Changing a nanobody against a DUF1811 protein from Bacillales

The starting design was a nanobody (VHH) modelled against a DUF1811 domain-containing protein from Bacillales, lying across a helical face and the neighbouring loops. All structures and binding effects described here were inferred by computation, and none was observed experimentally.

Target sequence: MRYSDMNEIELVKETERLRREAKRKVNEGKFHEVNVLEQKYYFAKSYLMNPEDIEPGTVYHVHGEAGIFKVNFVRGVMAWGYVNNQHPEVAFPIGRLYRPDWSDKGDCNE

Starting nanobody: QVQLVESGGGLVQAEGSLRLSCLVSGDPRYFNELGWYRQAPGKQREFVARIYSSGSTDYADSVRGRFTISKDNSKKTLYLQMGSLQPEDTAVYYCRLSILDSYWGQGTQVTVSS

Here is the predicted structure of the unmutated complex.
Amino acid sequence: MRYSDMNEIELVKETERLRREAKRKVNEGKFHEVNVLEQKYYFAKSYLMNPEDIEPGTVYHVHGEAGIFKVNFVRGVMAWGYVNNQHPEVAFPIGRLYRPDWSDKGDCNE
Amino acid sequence: QVQLVESGGGLVQAEGSLRLSCLVSGDPRYFNELGWYRQAPGKQREFVARIYSSGSTDYADSVRGRFTISKDNSKKTLYLQMGSLQPEDTAVYYCRLSILDSYWGQGTQVTVSS
């Protein structure tokens, strides 16, 4: 079943399943398997979000990617833009974006 | 269980240098994001530096140009080379592995005397 075909209850269950499985694989030291689960998690999470909450022209960090991502536009669950103002234009699932910390304290995800 | 063990902290004079190490259990080839954070007493934990699997790095503005993050995959070790240390850098330094959740070490104390 594609995530686009799931309702909110199904998507929440899928994200919880992915997080539980990822935690198990981390505890087993199987980090290569965790990378795949992480990608699925962010994609499923994107379908739980409102694409309008991602603001064009705004800068974001992307989980697992260096640099600053400036969003040009959002289409579906994908945000399109430039990393560090460099071509080519790339796309990320919106669930993989988070806001940078504008202070010297940095971003601490608790 | 994944474990992160920091070492290399201590007391150092202002303008001095320290190198922190973090031993990470597991295969670091698959560590998407590793980082250093610090927490002074009574303050929030703050970002210092991170390194991605690609080798690219990010730094907090307060440490840019003074600190260098690196890793050695064969030794399963993350490093933070700290130079030009100031009393404001005094904190407990934590190693972080970010993979869906955050996994933290227990910290190592860095104290910079004037």

Numbering runs sequentially along each chain and follows no antibody scheme. In CDR3, Ile99 lay against target Phe31 and Val34, Leu100 against target Glu38 and Tyr41, and Tyr103 against target Val26, while Asp101 formed a salt bridge with target Arg19. CDR1 covered target Phe31 and His32, and Tyr52 of CDR2 rested on the target's Gly64 to Ala66 loop. The nanobody's N-terminus reached target Val26, Asn27 and Phe31.

Every change below is in the nanobody. Each variant was made from the incumbent, the best design up to that point, and compared with it.

1. N32S shortened a CDR1 residue that hydrogen-bonded to target Glu38. The change was predicted to be neutral, and the starting design remained the incumbent. Serine made the same bond, so either small polar side chain seemed adequate.

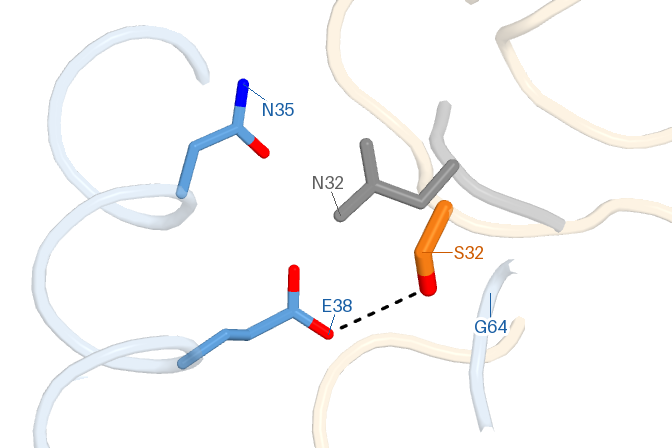
N32S near target Asn35, Glu38 and Gly64, with the old side chain in gray, the new one in orange and target residues in blue. These views use one predicted model apiece and draw its polar contacts as dashes; only those that persist from model to model count as bonds in the text.

2. R96T/L100K changed two CDR3 residues: Arg96, which had no consistent target contact, and Leu100, which leaned on target Glu38 and Tyr41. The result was a large predicted loss, with no reliable placement of the nanobody. Lysine might look like a partner for Glu38, but it may have put a charge where a nonpolar surface was needed. The two changes could not be judged separately.

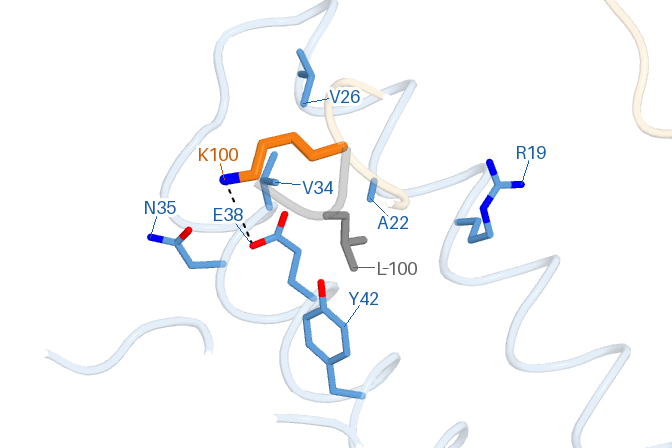
L100K with target Arg19, Glu38 and Tyr42 among the surrounding residues.

3. I99A trimmed the CDR3 side chain lying against target Phe31 and Val34. The calculation favored it, and this variant became the incumbent. Ala99 only grazed target Val26, Val34 and Glu38, but Asp58 in CDR2 gained a hydrogen bond to the backbone of target Gly67. Neighbouring Leu100 now made backbone hydrogen bonds with target Arg19 and Glu38. Removing bulk probably let the loop settle better against the helices.

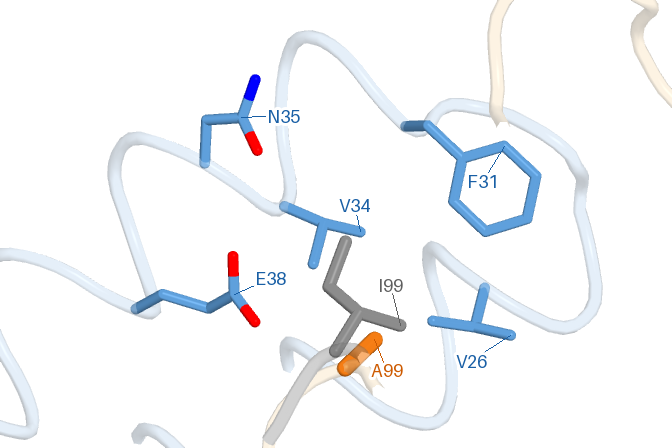
I99A beside target Val26, Phe31, Val34 and Glu38.

4. D27S/L100P replaced Asp27 in CDR1, which brushed target Phe31, and Leu100, now nestled among target Arg19, Glu38, Tyr41 and Tyr42. The pair was strongly disfavored, and no dependable binding mode emerged. Proline has no backbone NH to donate and restricts loop shape, making it the likelier cause, though D27S was not tested alone.

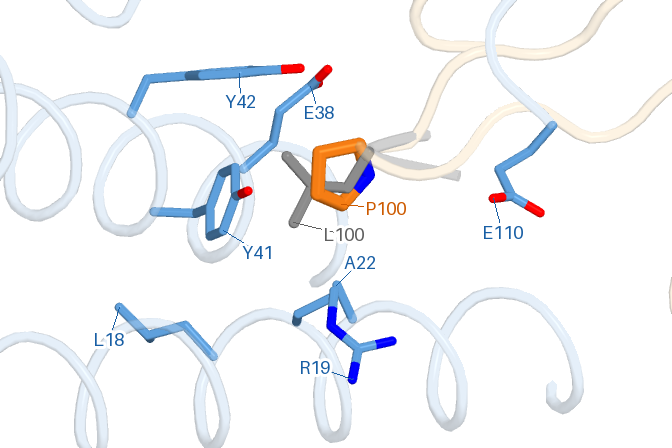
L100P among target Arg19, Glu38, Tyr41 and Tyr42.

5. Y103N put a small amide in place of the CDR3 ring resting on target Val26. This was predicted to be highly deleterious, leaving the nanobody's position uncertain. Asparagine presumably offered too little surface to cover the valine.

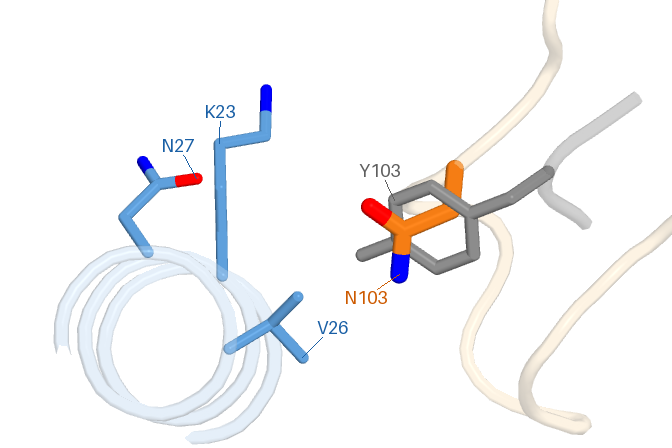
Y103N next to target Lys23, Val26 and Asn27.

6. Y103L exchanged the same tyrosine over target Val26 for an aliphatic side chain. A large predicted loss followed, again without a trustworthy model of the complex. Together with Y103N, this suggested that hydrophobicity alone was insufficient and that tyrosine's reach or flat ring mattered.

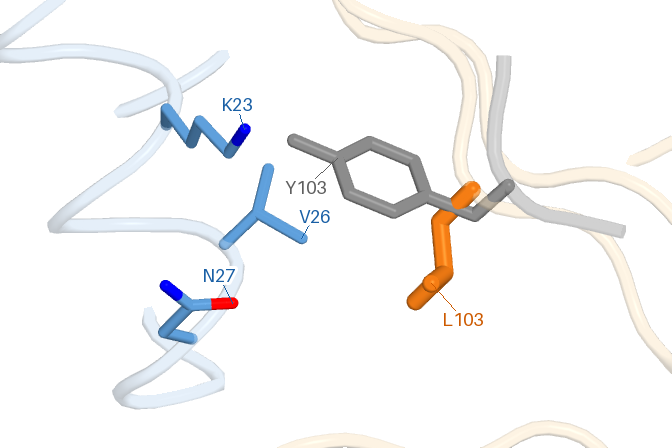
Y103L next to target Lys23, Val26 and Asn27.

7. D27H/D101K altered Asp27, in light contact with target Phe31, and reversed the charge of Asp101, the salt-bridge partner of target Arg19. The calculation strongly disfavored the variant and could not place it with confidence. Lysine facing arginine would turn attraction into repulsion, a plausible cause, although His27 may have contributed.

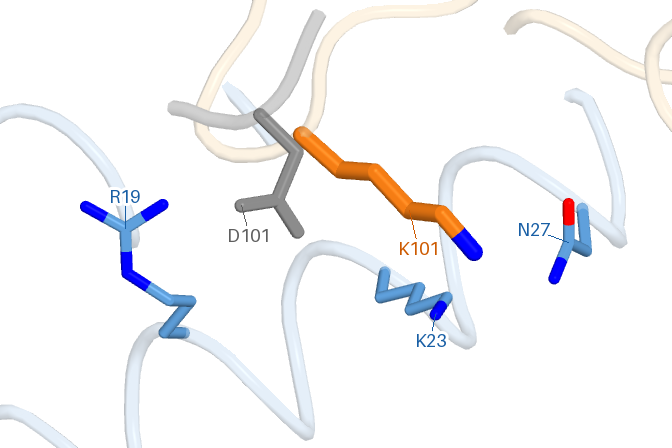
D101K near target Arg19, Lys23 and Asn27, with the variant superposed on the earlier design's pose.

8. Y52M/L100H changed Tyr52, which covered target Gly64 to Ala66 and hydrogen-bonded to the Glu65 backbone, along with Leu100 in its site by target Tyr41. The predicted loss was large, and the nanobody bound differently in the model. Met52 stayed on the loop without the hydrogen bond, while His100 ended up against target Lys45 and Met49. Weakening both anchors at once may have allowed the move.

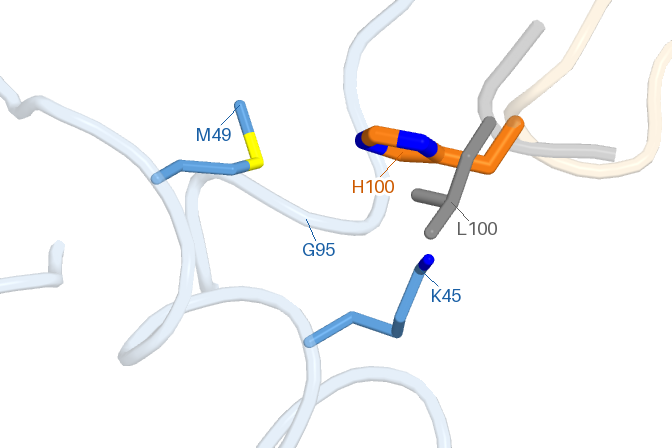
L100H near target Lys45, Met49 and Gly95, with the old binder superposed on the variant's pose.

9. T57D/D58L acted on CDR2, where Thr57 skimmed target Ala66 and Asp58 met both Ala66 and the backbone of target Gly67. It was predicted to be deleterious. Neither new residue kept a lasting contact, and a new hydrogen bond from nanobody Glu33 to the target Gly64 backbone evidently did not compensate. Leucine's side chain cannot hydrogen-bond, which may explain part of the loss.

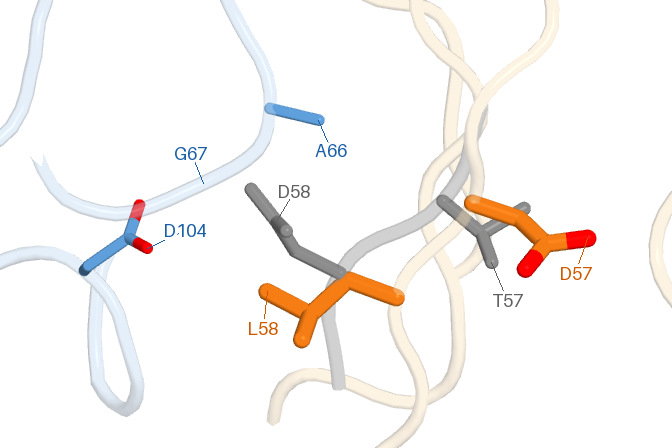
T57D/D58L beside target Ala66, Gly67 and Asp104.

10. Y30L removed a CDR1 ring that sat against target Phe31. The calculation disfavored this change. Leu30 still met target Phe31 and also reached target His32, so the contacts did not explain the result. An aromatic pairing may simply have suited this surface better.

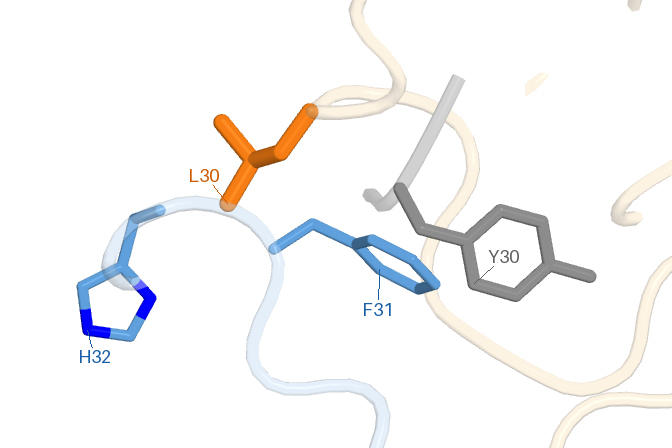
Y30L beside target Phe31 and His32.

11. F31I/S98K replaced two residues with only glancing contacts: the nanobody's Phe31 in CDR1, near the target's own Phe31, and Ser98 in CDR3, near target Glu38. The pair gave a predicted gain and became the incumbent. Ile31 sat more firmly against target Phe31, while Lys98 lightly touched target Glu38, Tyr42 and His63 without forming a salt bridge. A snugger fit at position 31 and a positive charge near an acidic patch could each have helped.

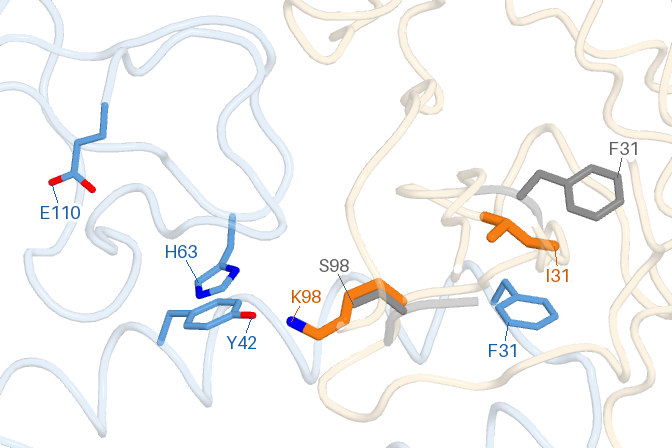
F31I/S98K with target Phe31, Tyr42, His63 and Glu110.

12. G26K/D58E added a side chain at CDR1 Gly26, which scarcely met target Phe31, and lengthened Asp58, which engaged target Ala66 and Gly67. This was predicted to be beneficial, and the variant took over as incumbent. Lys26 lay against target Gly29 and hydrogen-bonded to the backbone of target Asn27, while Glu58 kept the aspartate's contacts. The nanobody shifted, with its Gln1 gaining a hydrogen bond to target Asn27 and its Arg50 a salt bridge to target Asp107. Better attachment at both edges of the interface was a likely reason, but neither change was isolated.

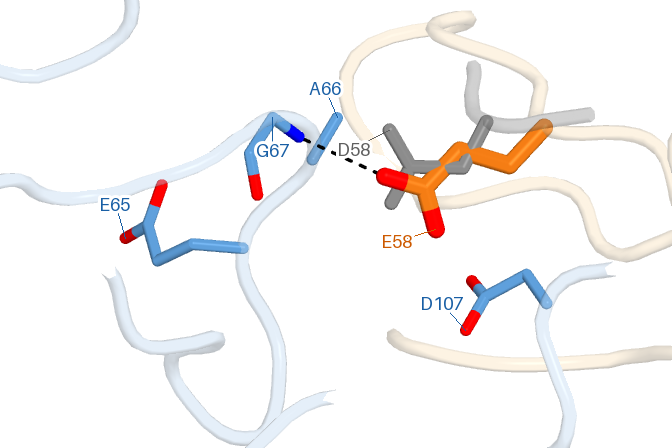
D58E beside target Glu65, Ala66, Gly67 and Asp107.

13. K26H/L100M exchanged Lys26, at target Asn27 and Gly29, and Leu100, among target Arg19, Glu38, Tyr41 and Tyr42. The outcome was a predicted loss. His26 reproduced the lysine's contacts. Met100 reached target Ala22 and Leu37 but gave up Tyr42 and the backbone hydrogen bonds. Nanobody Ala99 gained contact with target Phe31, whereas Gln1 and Val2 lost their bonds to target Asn27. Methionine may have seated CDR3 differently, though the histidine could share responsibility.

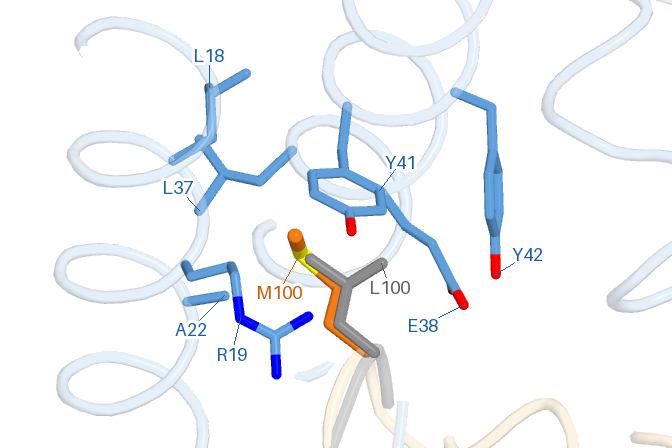
L100M among target Arg19, Ala22, Leu37, Glu38, Tyr41 and Tyr42.

14. L97H/L100P targeted two CDR3 leucines, Leu97 against target Phe31 and Leu100 in its site between target Arg19 and Tyr42. It was predicted to be strongly deleterious. The nanobody shifted, His97 moved to target Val26, and Pro100 kept only its packing with target Glu38 and Tyr41. The bonds from nanobody Gln1, Val2 and Lys26 to target Asn27 also disappeared. Lost backbone bonding and poorer nonpolar cover of target Phe31 probably both counted.

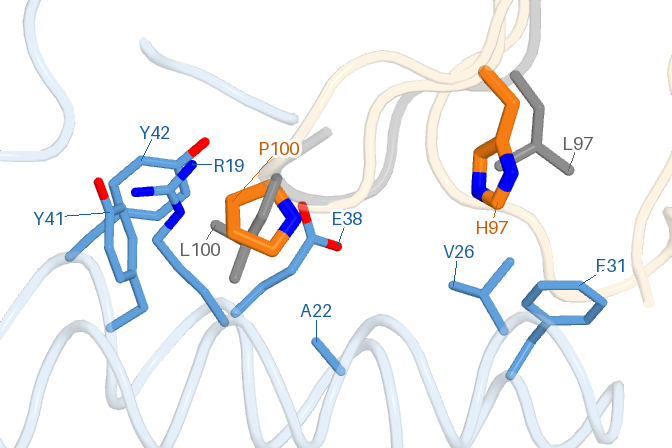
L97H/L100P with target Val26, Phe31, Glu38 and Tyr41 among the nearby residues.

15. A99D placed a carboxylate where alanine had just reached target Val26, Val34 and Glu38. The calculation disfavored it heavily. Asp99 pressed against target Val34, and Leu100 lost its backbone hydrogen bond to target Glu38. A negative charge between valines and close to a glutamate was probably costly. With isoleucine also trailing alanine, the position appeared to prefer something small and uncharged.

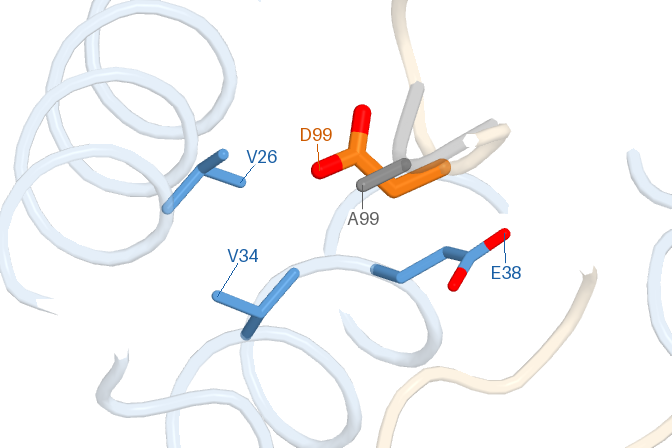
A99D beside target Val26, Val34 and Glu38.

16. L100Q/S102I made Leu100 polar at its site by target Tyr41 and Tyr42, and removed the Ser102 hydroxyl that hydrogen-bonded to target Glu110. A large predicted loss resulted, with no credible docked arrangement. Each change plausibly worked against its surroundings, since glutamine offers less nonpolar surface and isoleucine cannot replace the hydroxyl's bond.

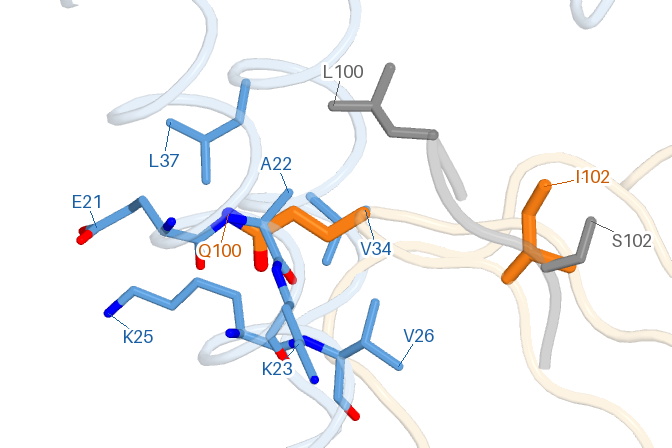
L100Q/S102I near target Ala22, Val26, Val34 and Leu37, with the variant superposed on the earlier design's pose.

17. I31F restored the original residue where Ile31 sat against target Phe31. The reversal was disfavored by the calculation. The ring touched target Val26 and Phe31, but nanobody Leu97 lost its own contact with target Phe31, suggesting crowding. This single change supported a contribution from isoleucine in variant 11, while leaving that of Lys98 unresolved.

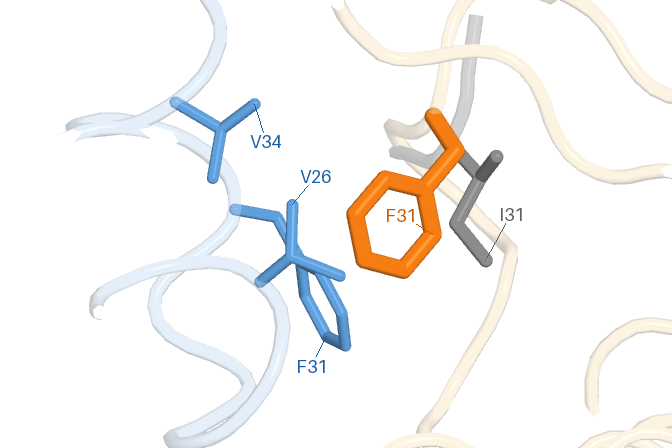
I31F beside target Val26, Phe31 and Val34.

18. I31R/R96K changed Ile31, against target Phe31, and Arg96, which by now formed a salt bridge with target Glu110. The pair produced a predicted loss. Arg31 kept the Phe31 contact and added a hydrogen bond to target Asn35 and a salt bridge to target Glu38, but Lys96 hardly reached Glu110. Nanobody Lys26 gained contact with target Phe31, yet it and Gln1 lost their bonds to target Asn27, and Arg50 lost its salt bridge to target Asp107. The new interactions apparently failed to offset those broken elsewhere.

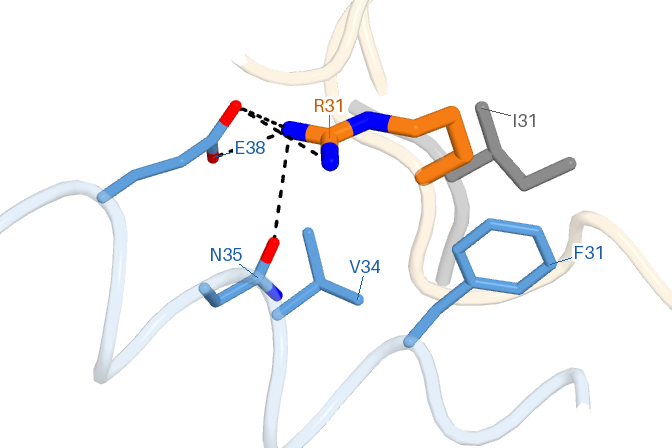
I31R beside target Phe31, Val34, Asn35 and Glu38.

The best design overall was variant 12, carrying G26K/F31I/D58E/S98K/I99A. It showed a large predicted gain over the start, and its interface was modelled with confidence.

Final nanobody: QVQLVESGGGLVQAEGSLRLSCLVSKDPRYINELGWYRQAPGKQREFVARIYSSGSTEYADSVRGRFTISKDNSKKTLYLQMGSLQPEDTAVYYCRLKALDSYWGQGTQVTVSS

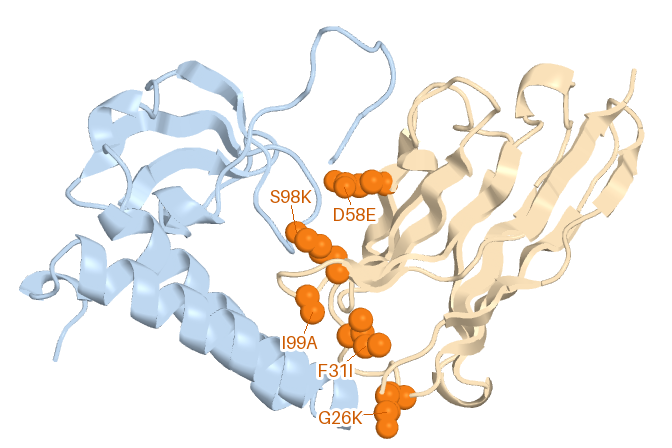
The whole final complex, with the target in pale blue, the nanobody in pale orange and the side chains that differ from the start as orange spheres.

For this target, the predictions favored a closely fitted CDR3 on the helical face. The clearest preferences, from single changes, were for a small, uncharged residue at nanobody position 99, tyrosine at 103 over target Val26, and tyrosine at 30 and isoleucine at 31 around target Phe31, which Leu97 also covered. Leu100 appeared central, combining nonpolar contact near target Tyr41 and Tyr42 with backbone bonds to target Arg19 and Glu38. Every variant replacing it was disfavored, although each carried a second change.

Around that core, the favored design offered matched polar partners, again supported only by paired changes or modelled contacts. Asp101 faced target Arg19, Arg96 and Ser102 faced target Glu110, and Arg50 faced target Asp107. Tyr52 and Glu58 bonded to the backbone of the target's Glu65 to Gly67 loop, and Lys26 joined the N-terminus at target Asn27. Position 32 tolerated serine in the starting design.

The calculations argued against bulk or negative charge at 99, a ring at 31, and giving up the tyrosines at 30 and 103. Less directly, they argued against proline or polar side chains at 100, positive charge at 101, and new contacts gained at the expense of the existing network.